Designing a minibinder for an ArsR family regulator

How do you cover a largely greasy patch of helices that also has charged side chains and loop backbone to satisfy? That was the problem posed by this site on an ArsR family transcriptional regulator from a Candidatus Bathyarchaeota archaeon.

Target sequence, possibly a single domain: MSLKRKRDVWAEVERGLGSSGRIKILRYLIEHPTEQFTRYSLRRPTGLSTEELTRHLRVLVELGWIKEFPHEPKTYRINMQNEIVVAIAEFFRKFGRTLRV

Starting binder, 78 residues: SKKRLERYLLTAYAAAAFVVLLFEGKEERKSMTREERVDAFVKKFAERMPDLSPELRAEADKWLREFYRAYEEARENQ

Predicted complex (target, then binder):
Amino acid sequence: MSLKRKRDVWAEVERGLGSSGRIKILRYLIEHPTEQFTRYSLRRPTGLSTEELTRHLRVLVELGWIKEFPHEPKTYRINMQNEIVVAIAEFFRKFGRTLRV
Amino acid sequence: SKKRLERYLLTAYAAAAFVVLLFEGKEERKSMTREERVDAFVKKFAERMPDLSPELRAEADKWLREFYRAYEEARENQ
Repeated sequence: MSLKRKRDVWAEVERGLGSSGRIKILRYLIEHPTEQFTRYSLRRPTGLSTEELTRHLRVLVELGWIKEFPHEPKTYRINMQNEIVVAIAEFFRKFGRTLRV
Repeated sequence: SKKRLERYLLTAYAAAAFVVLLFEGKEERKSMTREERVDAFVKKFAERMPDLSPELRAEADKWLREFYRAYEEARENQ
């Protein structure tokens, strides 16, 4: 294995966007990039259950696409410092209303 | 429904193709015309795309070209 591993952007994006639930979460958080949300406050805008949100938010935190904050309950915010997130946000902003999922 | 699944897949793979294009090939794109860059984007999408119905493939081709042209136009005004 090389000391300098090439980033596999396809694999990362495929994992992050591999669920319609995660796309719903990302679209909402990108529309509110400075706000923090609990998994409970994300139920209505995403249409997801608390169990679904727990699973999906974990994946997004693991990828570094969202940040987790240690409040009670925990809160989440989009990570606009992540360059893949910035590219995804550009995509959704240009096509947000025309690409319904 | 099958249509909803295909549209989700189109959205996910279009986003992935766009992101990958932005991270790769900047130098090659400098020597291209806008339409050549549009063609490159559609090719990138097609390389990874799951098998779609012929009707959705035609719709996707048109939509991807429209999206990328709009993106390029916005960039040129900056």

Every structure and binding outcome here was computed, with nothing measured at the bench. Binder helix 1 initially supplied most of the interface, helped by helices 2 and 3. Each trial mutated the incumbent, meaning the best binder so far.

1. V19F enlarged a helix 1 valine that sat against target V13, I84, A87 and I88. Owing to this mutation, the complex was predicted to weaken sharply. No reliable binding mode emerged, plausibly because a phenyl ring was too big for that hydrophobic recess.

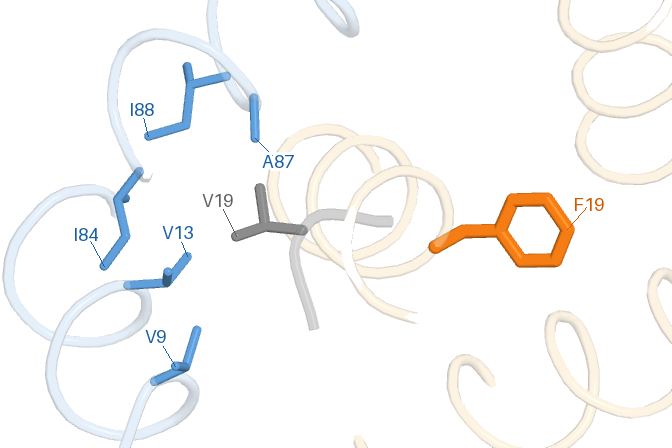
V19F overlaid on the earlier pose near target V13, I84, A87 and I88, with the old side chain gray, the new one orange and target residues blue. Dashes in these pictures mark polar contacts in a single prediction; the discussion ignores those that don't recur across predictions.

2. A17G removed a helix 1 methyl group that only grazed target W10. Here was the deal with this variant: it was predicted to bind far worse. The model could not place it with confidence. So slight a contact hardly explains that, but glycine's flexibility may have destabilized the main binding helix.

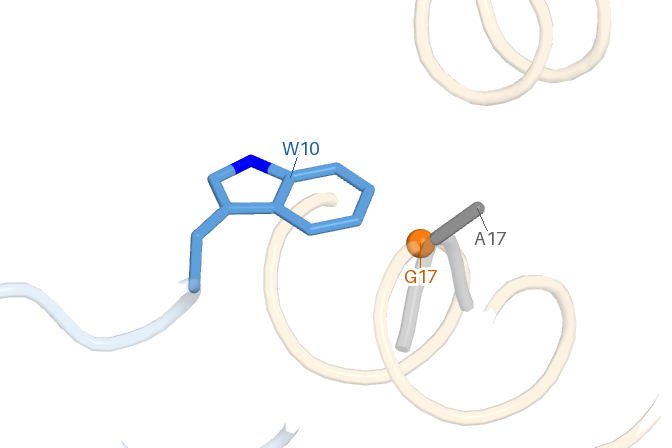
A17G beside target W10.

3. V20L/F23K changed two helix 1 residues, the valine lying against target V9 and W10 and the phenylalanine against target V9, E83 and I84. With these swapped in, the design ended up a much weaker predicted binder, with no trustworthy pose. Crowding by leucine or charge on a nonpolar surface could each have been responsible.

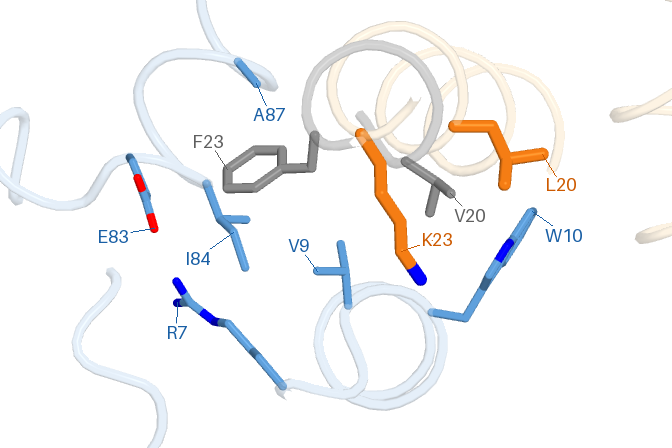
V20L/F23K overlaid on the earlier pose near target V9, W10, E83 and I84.

4. Y8P/T11N altered the early part of helix 1. The tyrosine had hydrogen-bonded to the backbone of target L17 and G18 and rested on target S19, S20 and I23, while the threonine met target L99. The prediction classed this mutant as strongly affinity-reducing, and its placement was uncertain. Helix-breaking proline is the obvious suspect, though the asparagine was not tested separately.

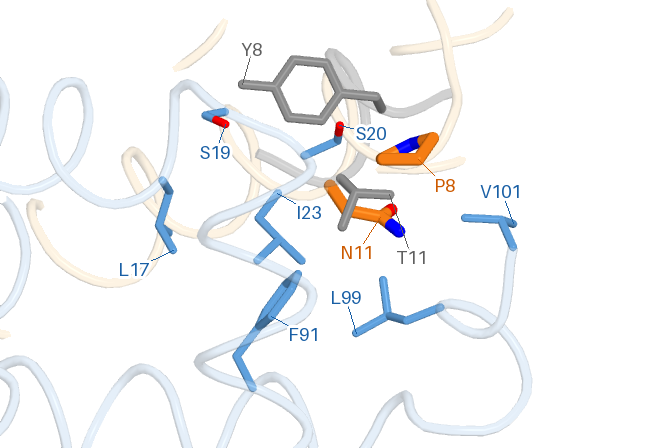
Y8P/T11N with target L17, S19, S20, I23 and L99.

5. F23D put aspartate in place of the ring covering target V9, E83 and I84. As a variant of the incumbent, it was a far weaker binder in the model. No convincing complex formed, probably because it gave up hydrophobic cover and brought negative charge near target E83.

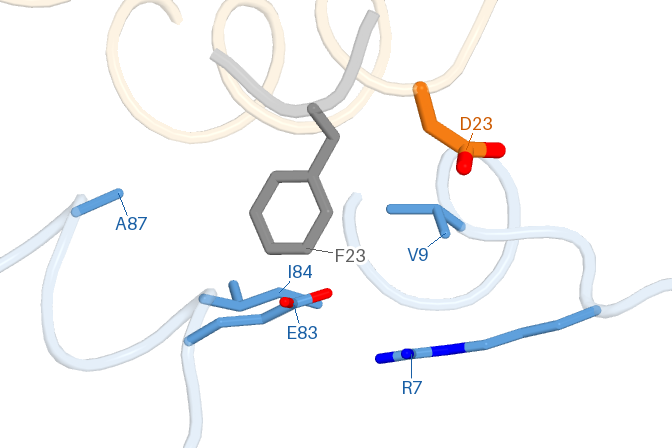
F23D with target V9, E83 and I84.

6. Y8F/F67M removed the hydroxyl from the tyrosine bonded to target backbone and replaced a helix 3 ring touching target F91, K94 and F95. For this variant, predicted binding improved greatly, and it became the incumbent. Binder F8 lay against target G18, S19, S20 and I23 without the hydrogen bonds, and M67 against target F91 and F95. Binder Y13 and F45 also reached target W10, and binder F18 reached target F95. A less polar ring and a flexible methionine may have let the helices settle better, but this trial could not divide the credit.

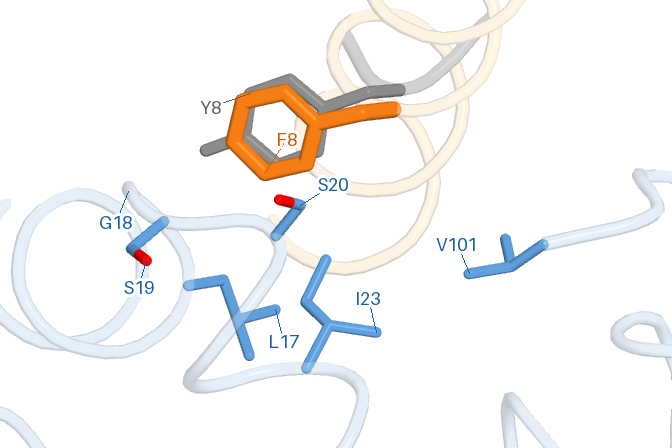
Y8F with target L17, G18, S19, S20 and I23.

7. V20K introduced lysine where valine had contacted target V9 and W10. Owing to the change, the modelled complex weakened drastically and had no dependable geometry. Burying a charge against those nonpolar side chains was presumably too costly.

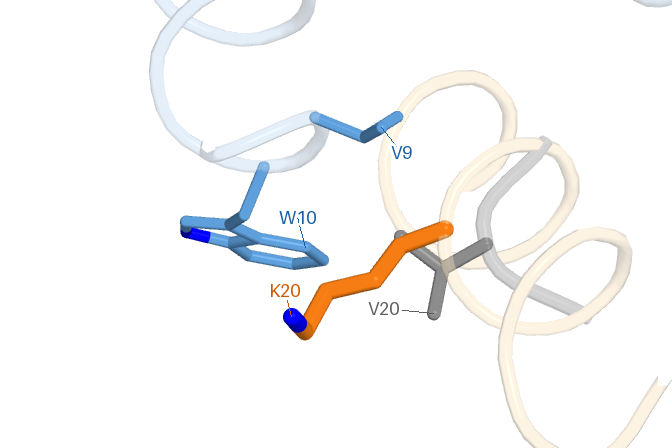
V20K with target V9 and W10.

8. E24A/F45L replaced a helix 1 glutamate that brushed target K6 and a helix 2 ring resting on target W10. The story here was that predicted binding got worse. Binder L45 still touched target W10, but A24 had no lasting contact and binder V20 lost target V9. Either poorer packing or the missing negative charge could have mattered.

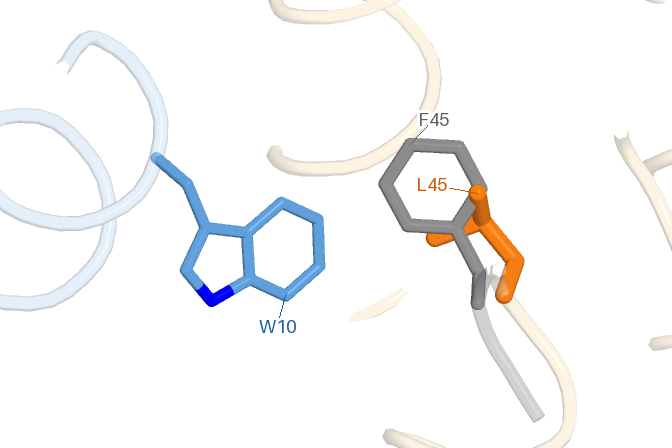
F45L beside target W10.

9. F45Y/E59Q added a hydroxyl to that same ring on target W10 and neutralized a helix 3 glutamate that skimmed target L99. With both swapped in, the design was expected to bind about like the incumbent, which stayed. Binder Y45 kept the tryptophan contact, Q59 made no steady contact, and binder L10 lost target L99. Position 45 apparently accepted either aromatic ring.

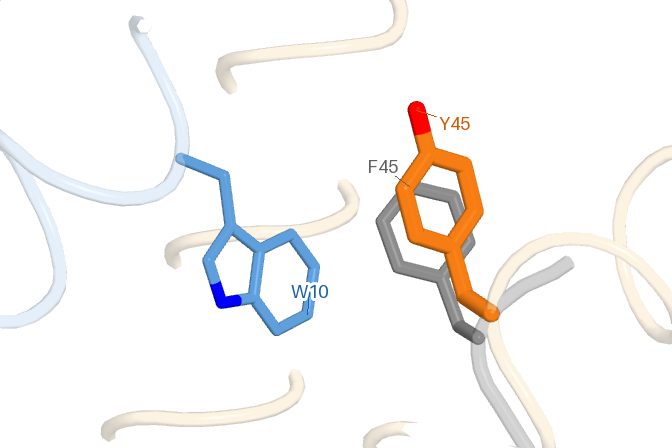
F45Y beside target W10.

10. W63K replaced a helix 3 tryptophan lying against target F95, T98 and L99. The computed classification was affinity-enhancing, and the mutation was carried forward. Binder K63 still leaned on target F95 and hydrogen-bonded to target T98. Binder R7 gained a bond to that threonine's backbone, and binder T11 contacted target L99. Lysine probably suited this helix-to-loop boundary by offering a greasy stem with a polar tip.

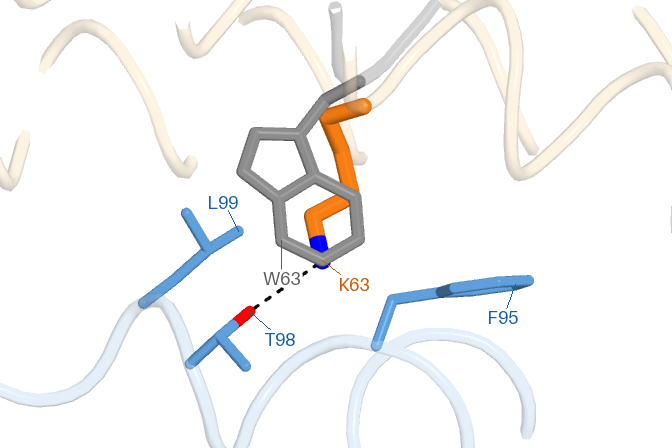
W63K with target F95, T98 and L99.

11. F8Y restored the hydroxyl on the ring touching target G18, S19, S20 and I23. Relative to the incumbent, this was a much weaker predicted binder, with no well-defined placement. That suggests Y8F mattered in trial 6. Tyrosine's original hydrogen bonds may not have repaid the cost of stripping water from its hydroxyl and fitting it in.

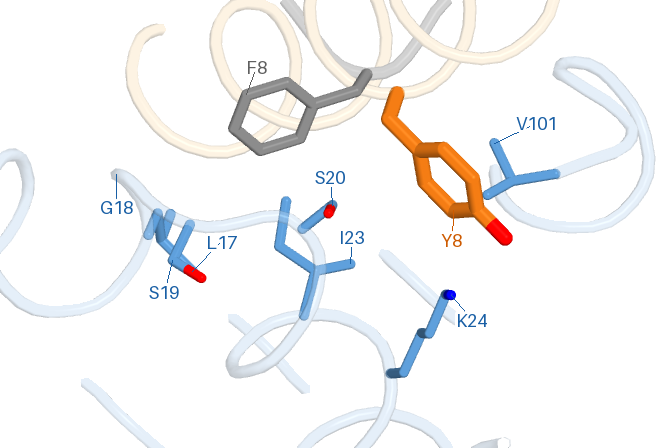
F8Y with target L17, G18, S19, S20 and I23.

12. Y13V/V19A shrank two helix 1 residues, the tyrosine on target W10 and the valine among target V9, V13, I84 and A87. For this pair, computed binding deteriorated severely, leaving no credible pose. Both mutations removed packing surface, so either could have been to blame.

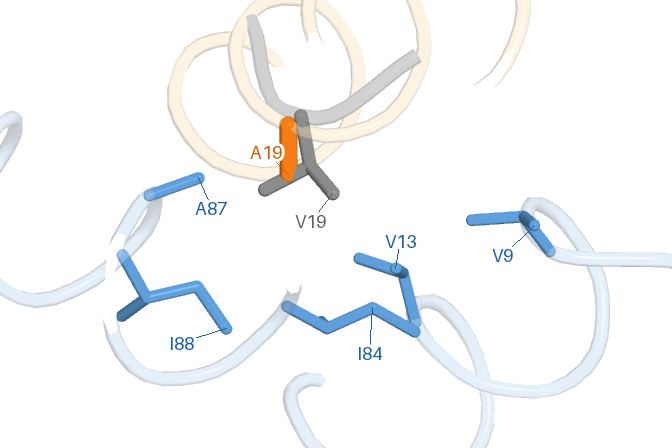
V19A with target V9, V13, I84 and A87.

13. E66R reversed the charge of a helix 3 residue resting on target F95. Owing to E66R, the predicted complex weakened greatly. The arginine found no stable partner, and binder R7, V19 and F45 lost their contacts with target T98, V9 and W10, respectively. Those scattered losses suggest that the whole binder shifted, though the contacts do not say why.

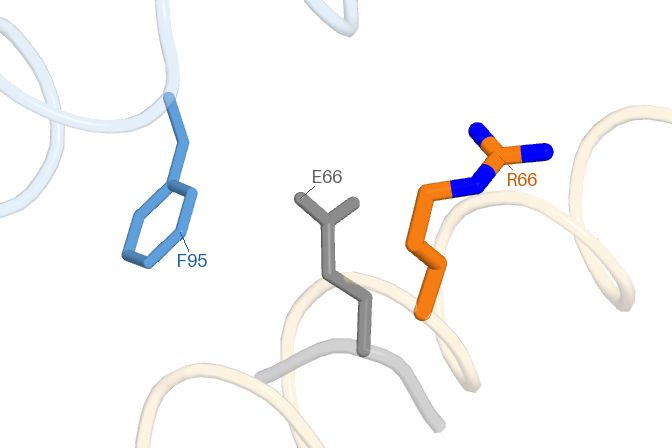
E66R beside target F95.

14. R7G removed the helix 1 arginine that hydrogen-bonded to the backbone of target T98. The upshot was far worse predicted binding. Glycine made no lasting contact, and binder F8, Y13 and A16 lost target G18, W10 and V13, respectively. Binder M67 gained target L99 and binder Y71 gained target E90 and F95, which did not compensate. Losing both a polar anchor and helix rigidity probably loosened helix 1.

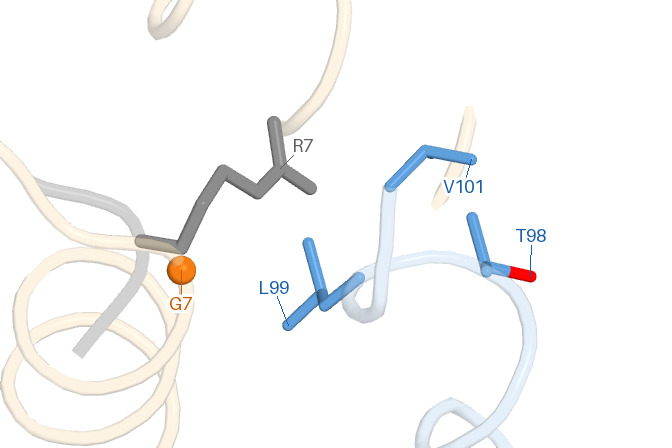
R7G with target T98, L99 and V101.

15. F18Y added a hydroxyl to a helix 1 ring lying against target E90, F91 and F95. With tyrosine swapped in, the design ended up a stronger predicted binder and became the incumbent. Binder Y18 kept that packing and hydrogen-bonded to target E90, while binder K63 traded packing against target F95 for a bond to its backbone. Unlike at position 8, this hydroxyl had a carboxylate partner, which likely made it worthwhile.

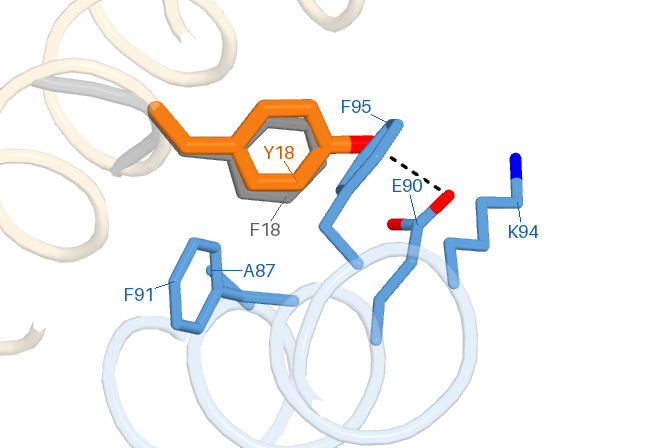
F18Y with target E90, F91 and F95.

16. A16D/F23L changed a helix 1 alanine tucked against target W10 and V13, along with the ring on target V9, E83 and I84. This mutant was classed as severely affinity-reducing in the prediction, and its binding mode was unresolved. A buried aspartate seems the likelier cause, but the lost ring may have contributed.

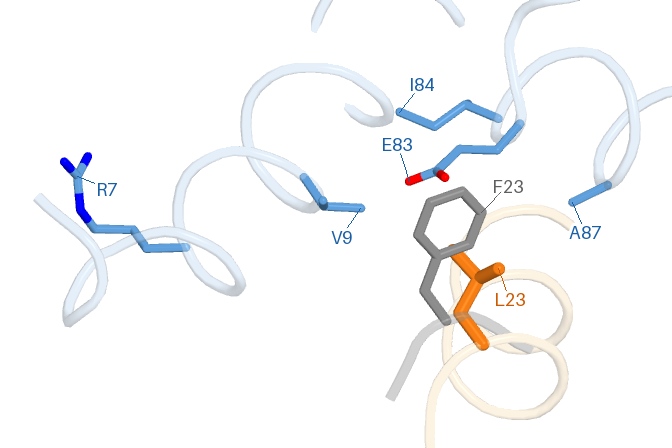
F23L with target V9, E83 and I84.

17. E24K reversed a helix 1 charge that by then had no persistent target contact. As a variant of the incumbent, it was a weaker modelled binder. The lysine just brushed target R7. Together with trial 8, this hints that an acid here helped through longer-range attraction to target K6 and R7.

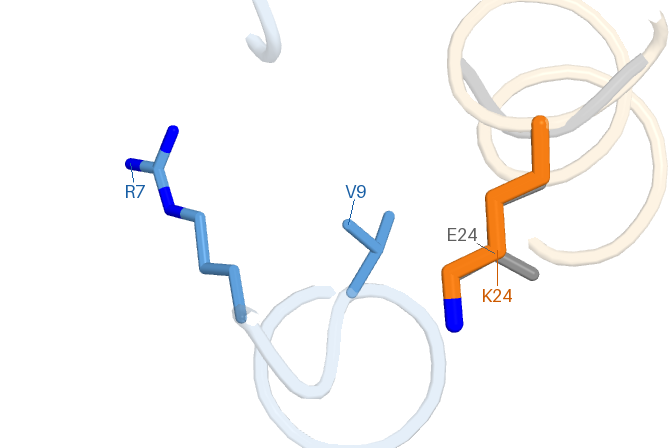
E24K with target R7 and V9.

The best design came from trial 15. It carried Y8F/F18Y/W63K/F67M and was predicted to bind far better than the start, with a confidently modelled interface.

Final sequence: SKKRLERFLLTAYAAAAYVVLLFEGKEERKSMTREERVDAFVKKFAERMPDLSPELRAEADKKLREMYRAYEEARENQ

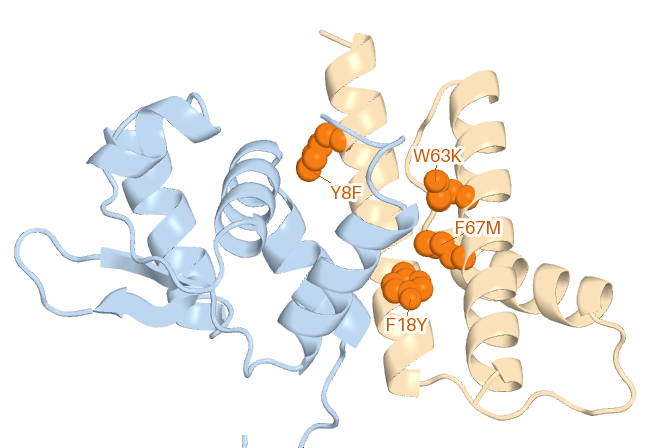
The final complex, with the target pale blue, the binder pale orange and side chains that differ from the start as orange spheres.

For this target, the predictions favored a mostly hydrophobic helix 1 with closely matched side-chain sizes. That meant phenylalanine at binder position 8 against target G18 to S20 and I23, small alanines at 14 to 16, valines at 19 and 20, and phenylalanine at 23 over target V9 and I84. Binder aromatics at 13 and 45 met target W10, and binder M67 covered target F91 and F95.

Polar groups were favored at particular spots: binder Y18 paired with target E90, and binder R7 and K63 with target T98. The binder's glutamates at 24 and 66 were worth keeping despite their modest contacts. The predictions disfavored extra bulk at 19, a hydroxyl at 8, charges on the hydrophobic face, and glycine or probably proline in helix 1.